A phenylalanine sits among the acidic and polar side chains of a largely helical patch on the target, an antitoxin SocA-like Panacea domain-containing protein from Bacillota. The binder is an 88-residue minibinder. Every structure and binding outcome here is a computer prediction, not a measurement.

Target sequence: MPYPLFDVVDWFLAKGSMTPKKLQKVLYYAYAWYLTFENEDAERIDRKLFDADFEAWVHGPVIPEIYDEFKHLGYSEIPKFRGTVAEFDPDTLDTLEQVWETYGKYNGNELESITHQESPWIKARDGYGPLDRCNEEITDRDMYICYASRLET

Starting binder sequence: MSVDEKGLTPEEREGLEKYKKKAKFSGKLIAENKNDPKYVKMLKRRNHFIYLWFKESFKDNPALVEFAEYYDKKVQADDDTEVISLPN

Co-folded model of the target and the binder:
Amino acid sequence: MPYPLFDVVDWFLAKGSMTPKKLQKVLYYAYAWYLTFENEDAERIDRKLFDADFEAWVHGPVIPEIYDEFKHLGYSEIPKFRGTVAEFDPDTLDTLEQVWETYGKYNGNELESITHQESPWIKARDGYGPLDRCNEEITDRDMYICYASRLET
Amino acid sequence: MSVDEKGLTPEEREGLEKYKKKAKFSGKLIAENKNDPKYVKMLKRRNHFIYLWFKESFKDNPALVEFAEYYDKKVQADDDTEVISLPN
């Protein structure tokens, strides 16, 4: 059973305030690594952290629902979440903590640059110029393939 | 296997400490859950990701990279006893 998207959003915001761009990217990496750890086959993705579509926008992967929620802030930071964080299974929590330890030190622009160098975003942008608006889905299959291949080394 | 900690930067020392903790955690869970091969596979994949991230972060220090690689190989080969025994 996927977790509610905003339970994961609140978990990251409990770590501290951040820009909407940074939030989008840590959500992307949490989702993608969860796919990689929790599934065994690119052609059969059964386990997802949350239900959402990532689109290949100019500035990296974006969940449109999250963009709509926070677009009023522009470049300002979303305040730290100070409420009660939802409970996660221990292995899911460990994955969220590892994603934060790995990516949480970067700002949104640094994370954008990392996603631009990775195949899931690049592939979804095929046929678009670097500044073209693009609503193409970054697929679960492509995310799984990218990150699972790194674990084969 | 050991690393000479006296020559490490503060960042390297902190990273090494975190890696040891994570590797011991993985080894303990694998040892405790050997009857659940799907969960063991997930724990091995997660530990390998931690190793790859550590290697990238400290790639300029070959001793740290070799240390992390040694213990990742032990986790992958089900040699949990040595991983669990890592000094704090």
């Amino acid at each position: 059973m996927p977790y509610p998207l905003f339970d994961v959003v609140d978990w990251f915001l409990a770590k501290g305030s951040m820009t909407p761009k940074k939030l989008q990217k840590v959500l992307y990496y949490a989702y993608a690594w969860y796919l990689t750890f929790e599934n065994e086959d690119a052609e059969r993705i059964d386990r997802k952290l949350f239900d959402a579509d990532f689109e290949a926008w100019v500035h990296g992967p974006v969940i449109p629902e999250i963009y709509d929620e926070f677009k009023h802030l522009g470049y300002s930071e979303i305040p730290k979440f100070r409420g009660t964080v939802a409970e996660f299974d221990p292995d899911t929590l460990d994955t969220l903590e590892q994603v934060w330890e790995t990516y949480g030190k970067y700002n949104g622009n640094e994370l954008e640059s990392i996603t631009h160098q990775e195949s899931p975003w690049i592939k979804a942008r095929d046929g678009y110029g670097p500044l073209d608006r693009c609503n193409e889905e970054i697929t679960d299959r492509d995310m799984y393939i990218c990150y699972a291949s790194r674990l084969e080394t | 296997m050991s690393v000479d900690e006296k020559g490490l930067t503060p960042e390297e020392r902190e990273g090494l400490e975190k890696y040891k903790k994570k590797a011991k955690f993985s080894g303990k869970l694998i040892a405790e859950n050997k009857n659940d091969p799907k969960y063991v596979k997930m724990l091995k994949r997660r530990n390998h990701f931690i190793y790859l991230w550590f290697k990238e972060s400290f790639k300029d220090n070959p001793a740290l990279v070799e240390f992390a690689e040694y213990y990742d190989k032990k986790v992958q080969a089900d040699d949990d006893t040595e991983v669990i025994s890592l000094p704090n």

## Variant 1: position 46

Arginine 46, in the binder's second helix, changes to lysine. The starting design has no reliable placement on the target, so the arginine's contacts are unknown. The variant ranks far better and becomes the running best.

Lys46 lies against target Phe37, forms a salt bridge with Asp94, and hydrogen bonds to Thr95 and the backbone of Asp91. A hydrocarbon stem with a positive tip plausibly suits this aromatic and acidic spot, though arginine offers both too.

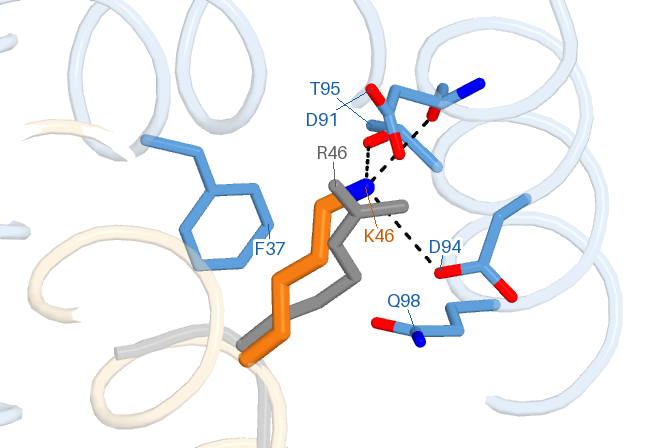
Arginine 46 (gray) to lysine (orange), with target Phe37, Asp91, Asp94 and Thr95 in blue. Here and below, any dashes link polar atoms that lie close in one sampled model; the text counts only contacts that most of the models share.

## Variant 2: positions 45 and 50

In the second helix, arginine 45 changes to methionine and isoleucine 50 to alanine. Arg45 touches target Phe37 and Leu151 and hydrogen bonds to Tyr144 and the Thr36 backbone, while Ile50 rests on target Gln98.

Predicted affinity falls sharply, and no dependable complex emerges. Lost hydrogen bonds, lost packing or both could be responsible.

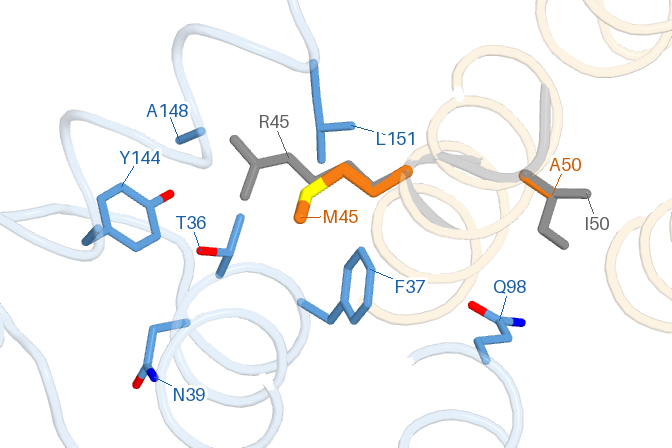
Arginine 45 to methionine and isoleucine 50 to alanine, with target Thr36, Phe37, Gln98 and Tyr144.

## Variant 3: positions 18, 38 and 49

Lysines 18 and 38 change to arginine, and phenylalanine 49 to leucine. Lys18, in the first helix, pairs with target Glu101. In the second, Lys38 touches target Glu40, and Phe49 nestles among target Trp33, Phe37, Gln98, Thr102 and Leu151.

The variant ranks far worse and cannot be placed reliably. Both arginines preserve charge, so the missing aromatic ring is the likeliest cause, though it is not tested alone.

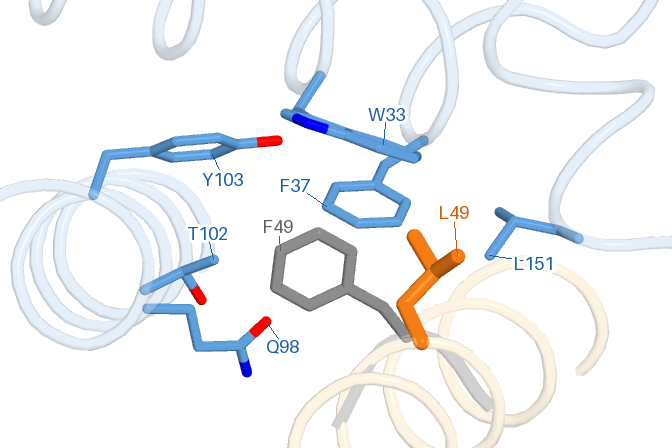
Phenylalanine 49 to leucine, with target Trp33, Phe37, Gln98 and Thr102.

## Variant 4: position 22

Lysine 22, a first-helix residue with no consistent target contact, changes to serine. This is predicted to be severely damaging, and the binder's position becomes uncertain. The contacts do not explain it, although losing a positive charge near an acidic surface may matter.

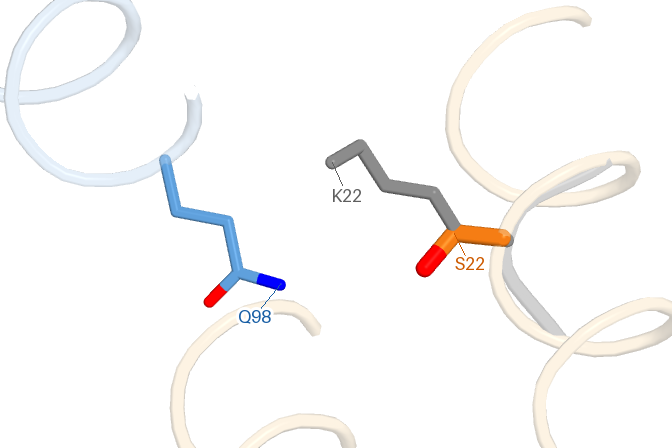
Lysine 22 to serine, with target Gln98.

## Variant 5: positions 42, 46 and 49

Methionine 42 changes to serine, lysine 46 to glutamine and phenylalanine 49 to isoleucine. All three touch target Phe37 from the second helix, and Met42 also meets target Asp91.

The combination is computed to be highly unfavorable, with no trustworthy arrangement. It removes nonpolar bulk, a salt bridge and an aromatic ring, any of which might contribute.

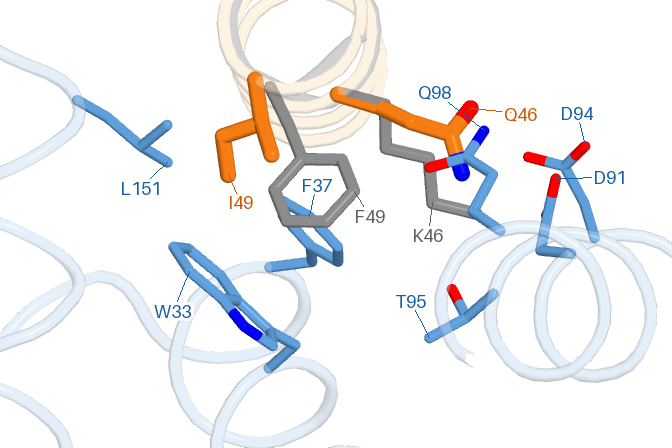
Phenylalanine 49 to isoleucine and lysine 46 to glutamine, with target Trp33, Phe37 and Asp94.

## Variant 6: position 52

Leucine 52 changes to asparagine. This second-helix leucine only grazes target Arg150, Leu151 and Thr153.

The modelled interaction gets much weaker and loses its defined geometry. Such light contact hardly explains the drop, but asparagine is a poor helix former and may unsettle the binder itself.

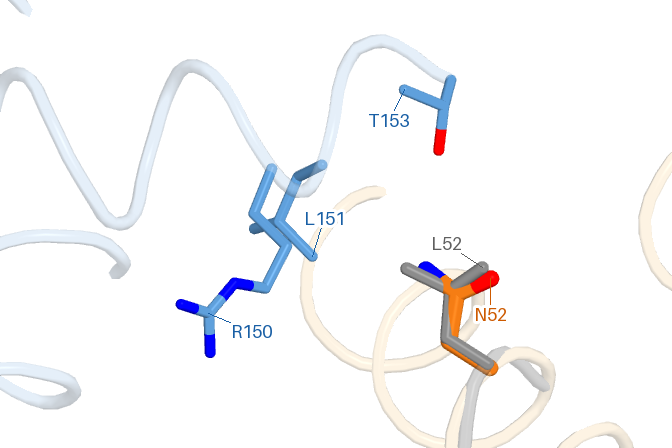
Leucine 52 to asparagine, with target Arg150, Leu151 and Thr153.

## Variant 7: positions 25 and 45

Phenylalanine 25 changes to arginine and arginine 45 to lysine. Phe25, in the first helix, has no lasting target contact, while Arg45 reaches target Thr36, Phe37, Tyr144 and Leu151. Predicted affinity rises, and both changes join the running best.

Arg25 forms a salt bridge with target Asp94. Lys45 keeps the arginine's partners and adds a hydrogen bond to the target's Asn39 backbone. Binder Lys22 now engages target Gln98 and Glu101, and binder His48 bonds to the target's Leu151 backbone. Better charge pairing and hydrogen bonding probably help, but neither change can be credited separately.

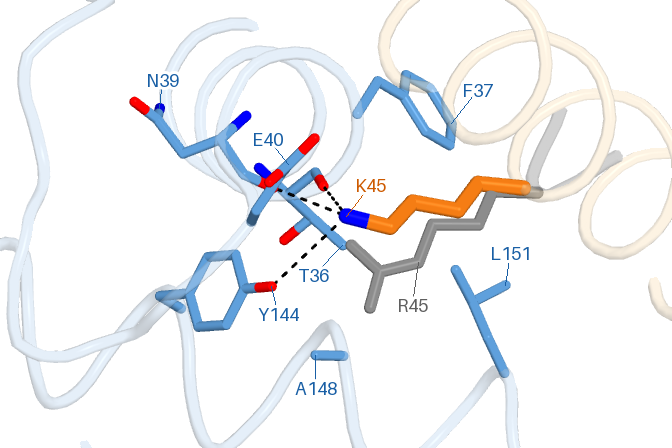
Arginine 45 to lysine, with target Thr36, Phe37, Asn39 and Tyr144.

## Variant 8: position 53

Tryptophan 53, which leans on target Thr102 and Lys105 from the second helix, changes to serine. The variant ranks far worse, with no credible placement. In this sequence, the large ring seems to supply packing that a small side chain cannot replace unaided.

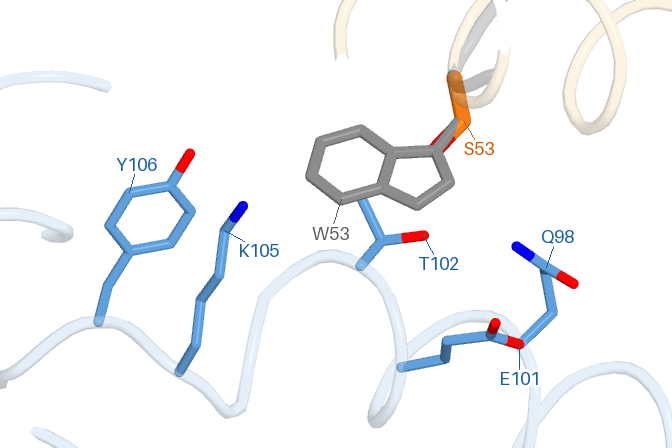
Tryptophan 53 to serine, with target Thr102 and Lys105.

## Variant 9: position 46

Lysine 46 changes to methionine. In the running best, the lysine touches target Phe37 and hydrogen bonds to Thr95 and the Asp91 backbone. Predicted affinity falls steeply.

Met46 fits against target Phe37, Asp94, Thr95 and Gln98 but makes no hydrogen bonds. Binder Tyr39 and Lys45 also lose theirs to target Asp91 and Tyr144, although binder Lys41 gains a salt bridge with target Glu40. Packing alone appears insufficient beside these aspartates.

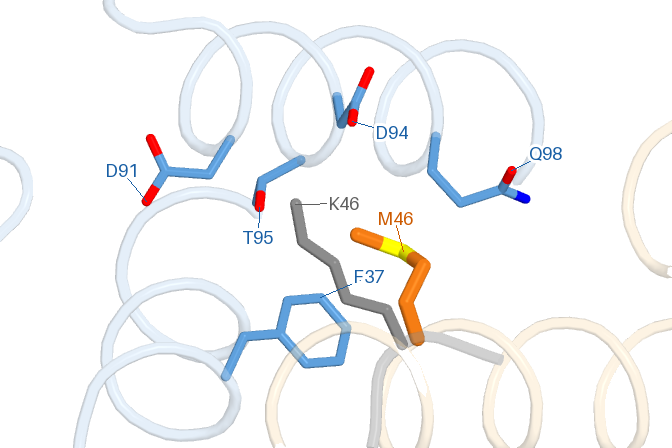
Lysine 46 to methionine, with target Phe37, Asp91, Asp94 and Thr95.

## Variant 10: positions 45, 46 and 53

Lysine 45 changes to leucine, lysine 46 to methionine and tryptophan 53 to threonine. The lysines make hydrogen bonds around target Phe37, and the tryptophan contacts target Thr102 and Lys105. The modelled interaction gets far weaker.

Leu45 and Met46 still touch Phe37, but without hydrogen bonds, and binder Lys22 loses its salt bridge to target Glu101. Thr53 bonds to target Gln98 and Thr102, apparently too little compensation.

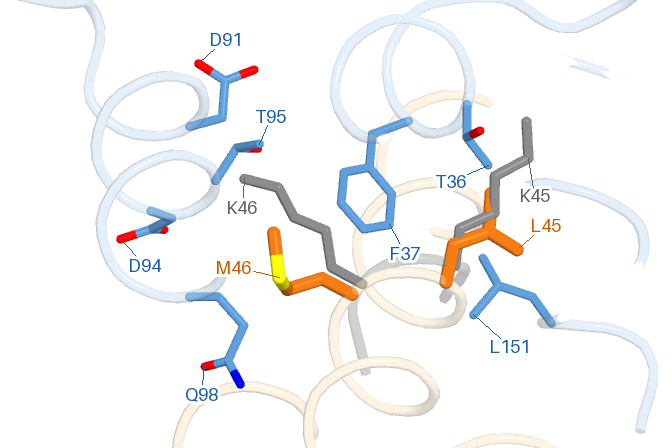
Lysine 45 to leucine and lysine 46 to methionine, with target Phe37, Asp94 and Leu151.

## Variant 11: positions 45 and 49

Lysine 45 changes to glycine and phenylalanine 49 to alanine. Both touch target Phe37, with the lysine also reaching Tyr144 and the phenylalanine Trp33. The pair is predicted to be very damaging.

The binder sits differently, with Gly45 just brushing target Gln98 and Ala49 target Asp94. The deleted side chains probably help hold the helix in register.

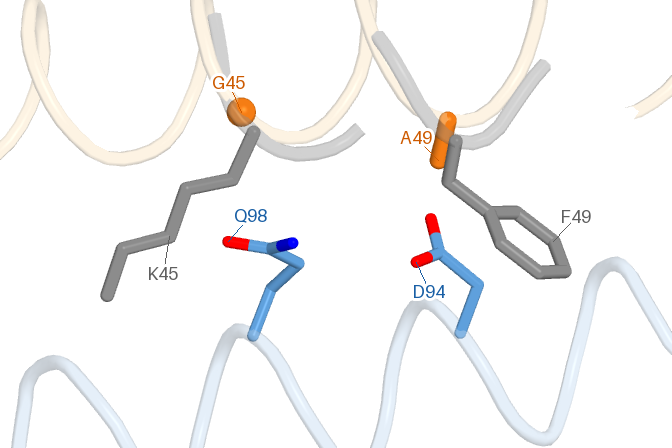
Lysine 45 to glycine and phenylalanine 49 to alanine, with target Asp94 and Gln98.

## Variant 12: positions 38, 39 and 50

Lysine 38 changes to glutamine, tyrosine 39 to isoleucine and isoleucine 50 to glutamate. These second-helix residues contact target Glu40, Asp91 and Gln98 respectively, with the tyrosine making a hydrogen bond.

The variant ranks far worse and finds no convincing fit. Losing that bond or bringing negative charge toward an acidic surface could explain it.

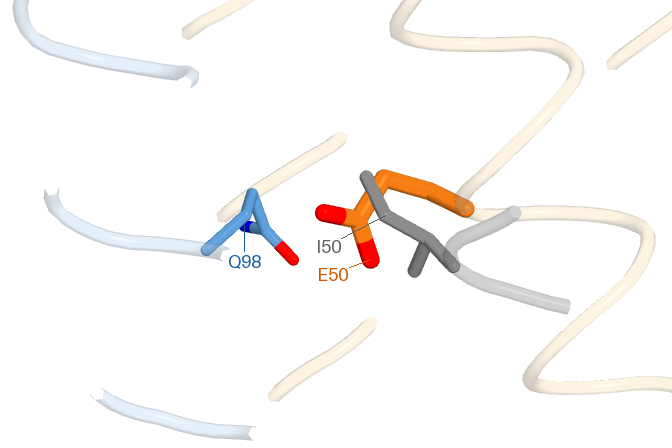
Isoleucine 50 to glutamate, with target Gln98.

## Variant 13: positions 42 and 50

Methionine 42 changes to phenylalanine and isoleucine 50 to valine. Met42 lies against target Phe37, Glu38 and Asp91, and Ile50 against target Gln98. The result is computed to be strongly unfavorable.

The binder shifts, neither new residue holds a contact, and binder Lys45 and His48 lose hydrogen bonds to target Tyr144 and Thr153. A rigid ring may not fit where methionine does, and valine may be too short.

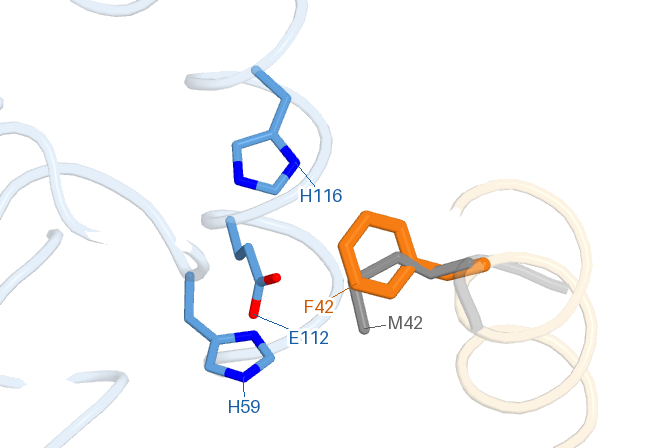
Methionine 42 to phenylalanine, with target His59, Glu112 and His116.

## Variant 14: positions 46, 53 and 78

Lysine 46 changes to arginine, tryptophan 53 to serine and aspartate 78 to glycine. Lys46 meets target Phe37, Asp91 and Thr95, Trp53 meets target Thr102 and Lys105, and Asp78, in a loop, has no regular target partner. Together the changes are predicted to be advantageous, and all enter the running best.

Arg46 forms salt bridges with target Asp91 and Asp94, and Ser53 hydrogen bonds to target Thr102. Binder Phe49, Leu52 and Ser57 gain contacts with target Tyr103, Arg150 and Lys105 respectively, while binder Lys22 loses its salt bridge.

Arg46 ranks far below lysine in the starting sequence, and Ser53 alone ranks far worse, so context evidently matters. Perhaps the smaller serine lets the helix settle closer once arginine holds both aspartates. A contribution from Gly78 cannot be excluded.

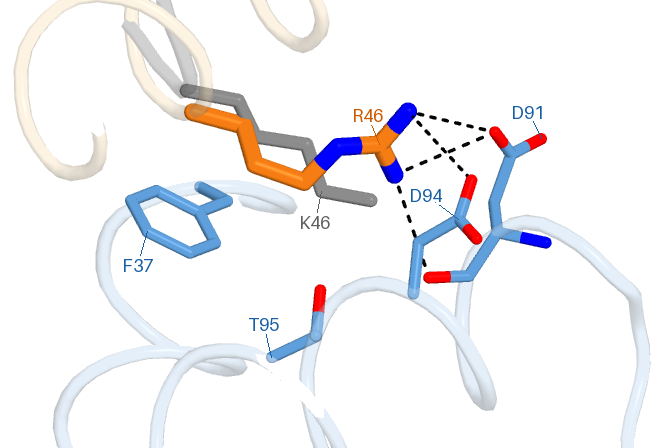
Lysine 46 to arginine, with target Phe37, Asp91, Asp94 and Thr95.

## Variant 15: position 52

Leucine 52, now against target Arg150 and Leu151, changes to tryptophan. The change is predicted to be tolerated, ranking about the same, and the running best keeps leucine. Trp52 touches only Arg150, so the extra bulk seems to add nothing.

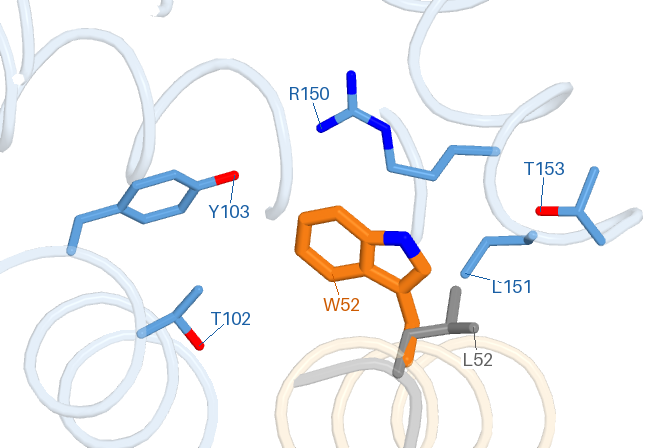
Leucine 52 to tryptophan, with target Arg150, Leu151 and Thr153.

## What this target wants

Variant 14 is the overall best and ranks far better than the start. Its net changes are phenylalanine 25 to arginine, arginine 45 to lysine, tryptophan 53 to serine and aspartate 78 to glycine.

Final binder sequence: MSVDEKGLTPEEREGLEKYKKKAKRSGKLIAENKNDPKYVKMLKKRNHFIYLSFKESFKDNPALVEFAEYYDKKVQAGDDTEVISLPN

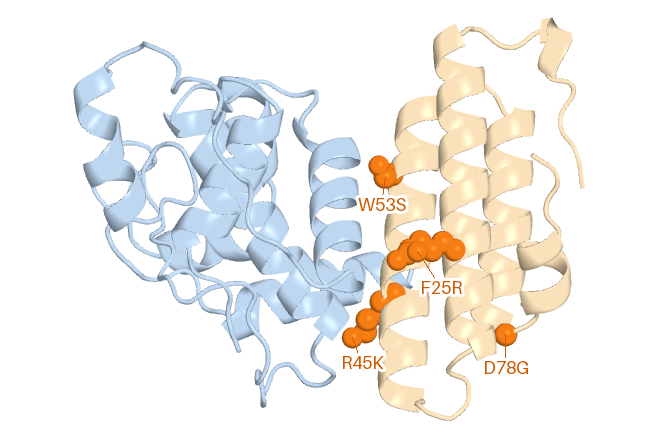
The final complex, with the target pale blue, the binder pale orange and side chains that differ from the start as orange spheres.

The predictions favor a helix that surrounds target Phe37 with a flexible methionine at 42, an aromatic ring at 49, and long, positive side chains at 45 and 46. Lys45 supplies hydrogen bonds, while position 46 addresses target Asp91 and Asp94 with lysine or arginine, depending on the surrounding sequence. On the first helix, the favored Lys18, Lys22 and Arg25 meet target Glu101, Gln98 and Asp94. Binder Tyr39, His48, Ile50 and a hydrophobic residue at 52 flank the center, and serine at 53 is favored only alongside its accompanying changes.

The predictions argue against removing positive charge at 22 or 46 and against asparagine at 52. On the less direct evidence of combined changes, they also disfavor shrinking Phe49 or Ile50, replacing Met42, neutralizing position 45 and placing an acid at 50.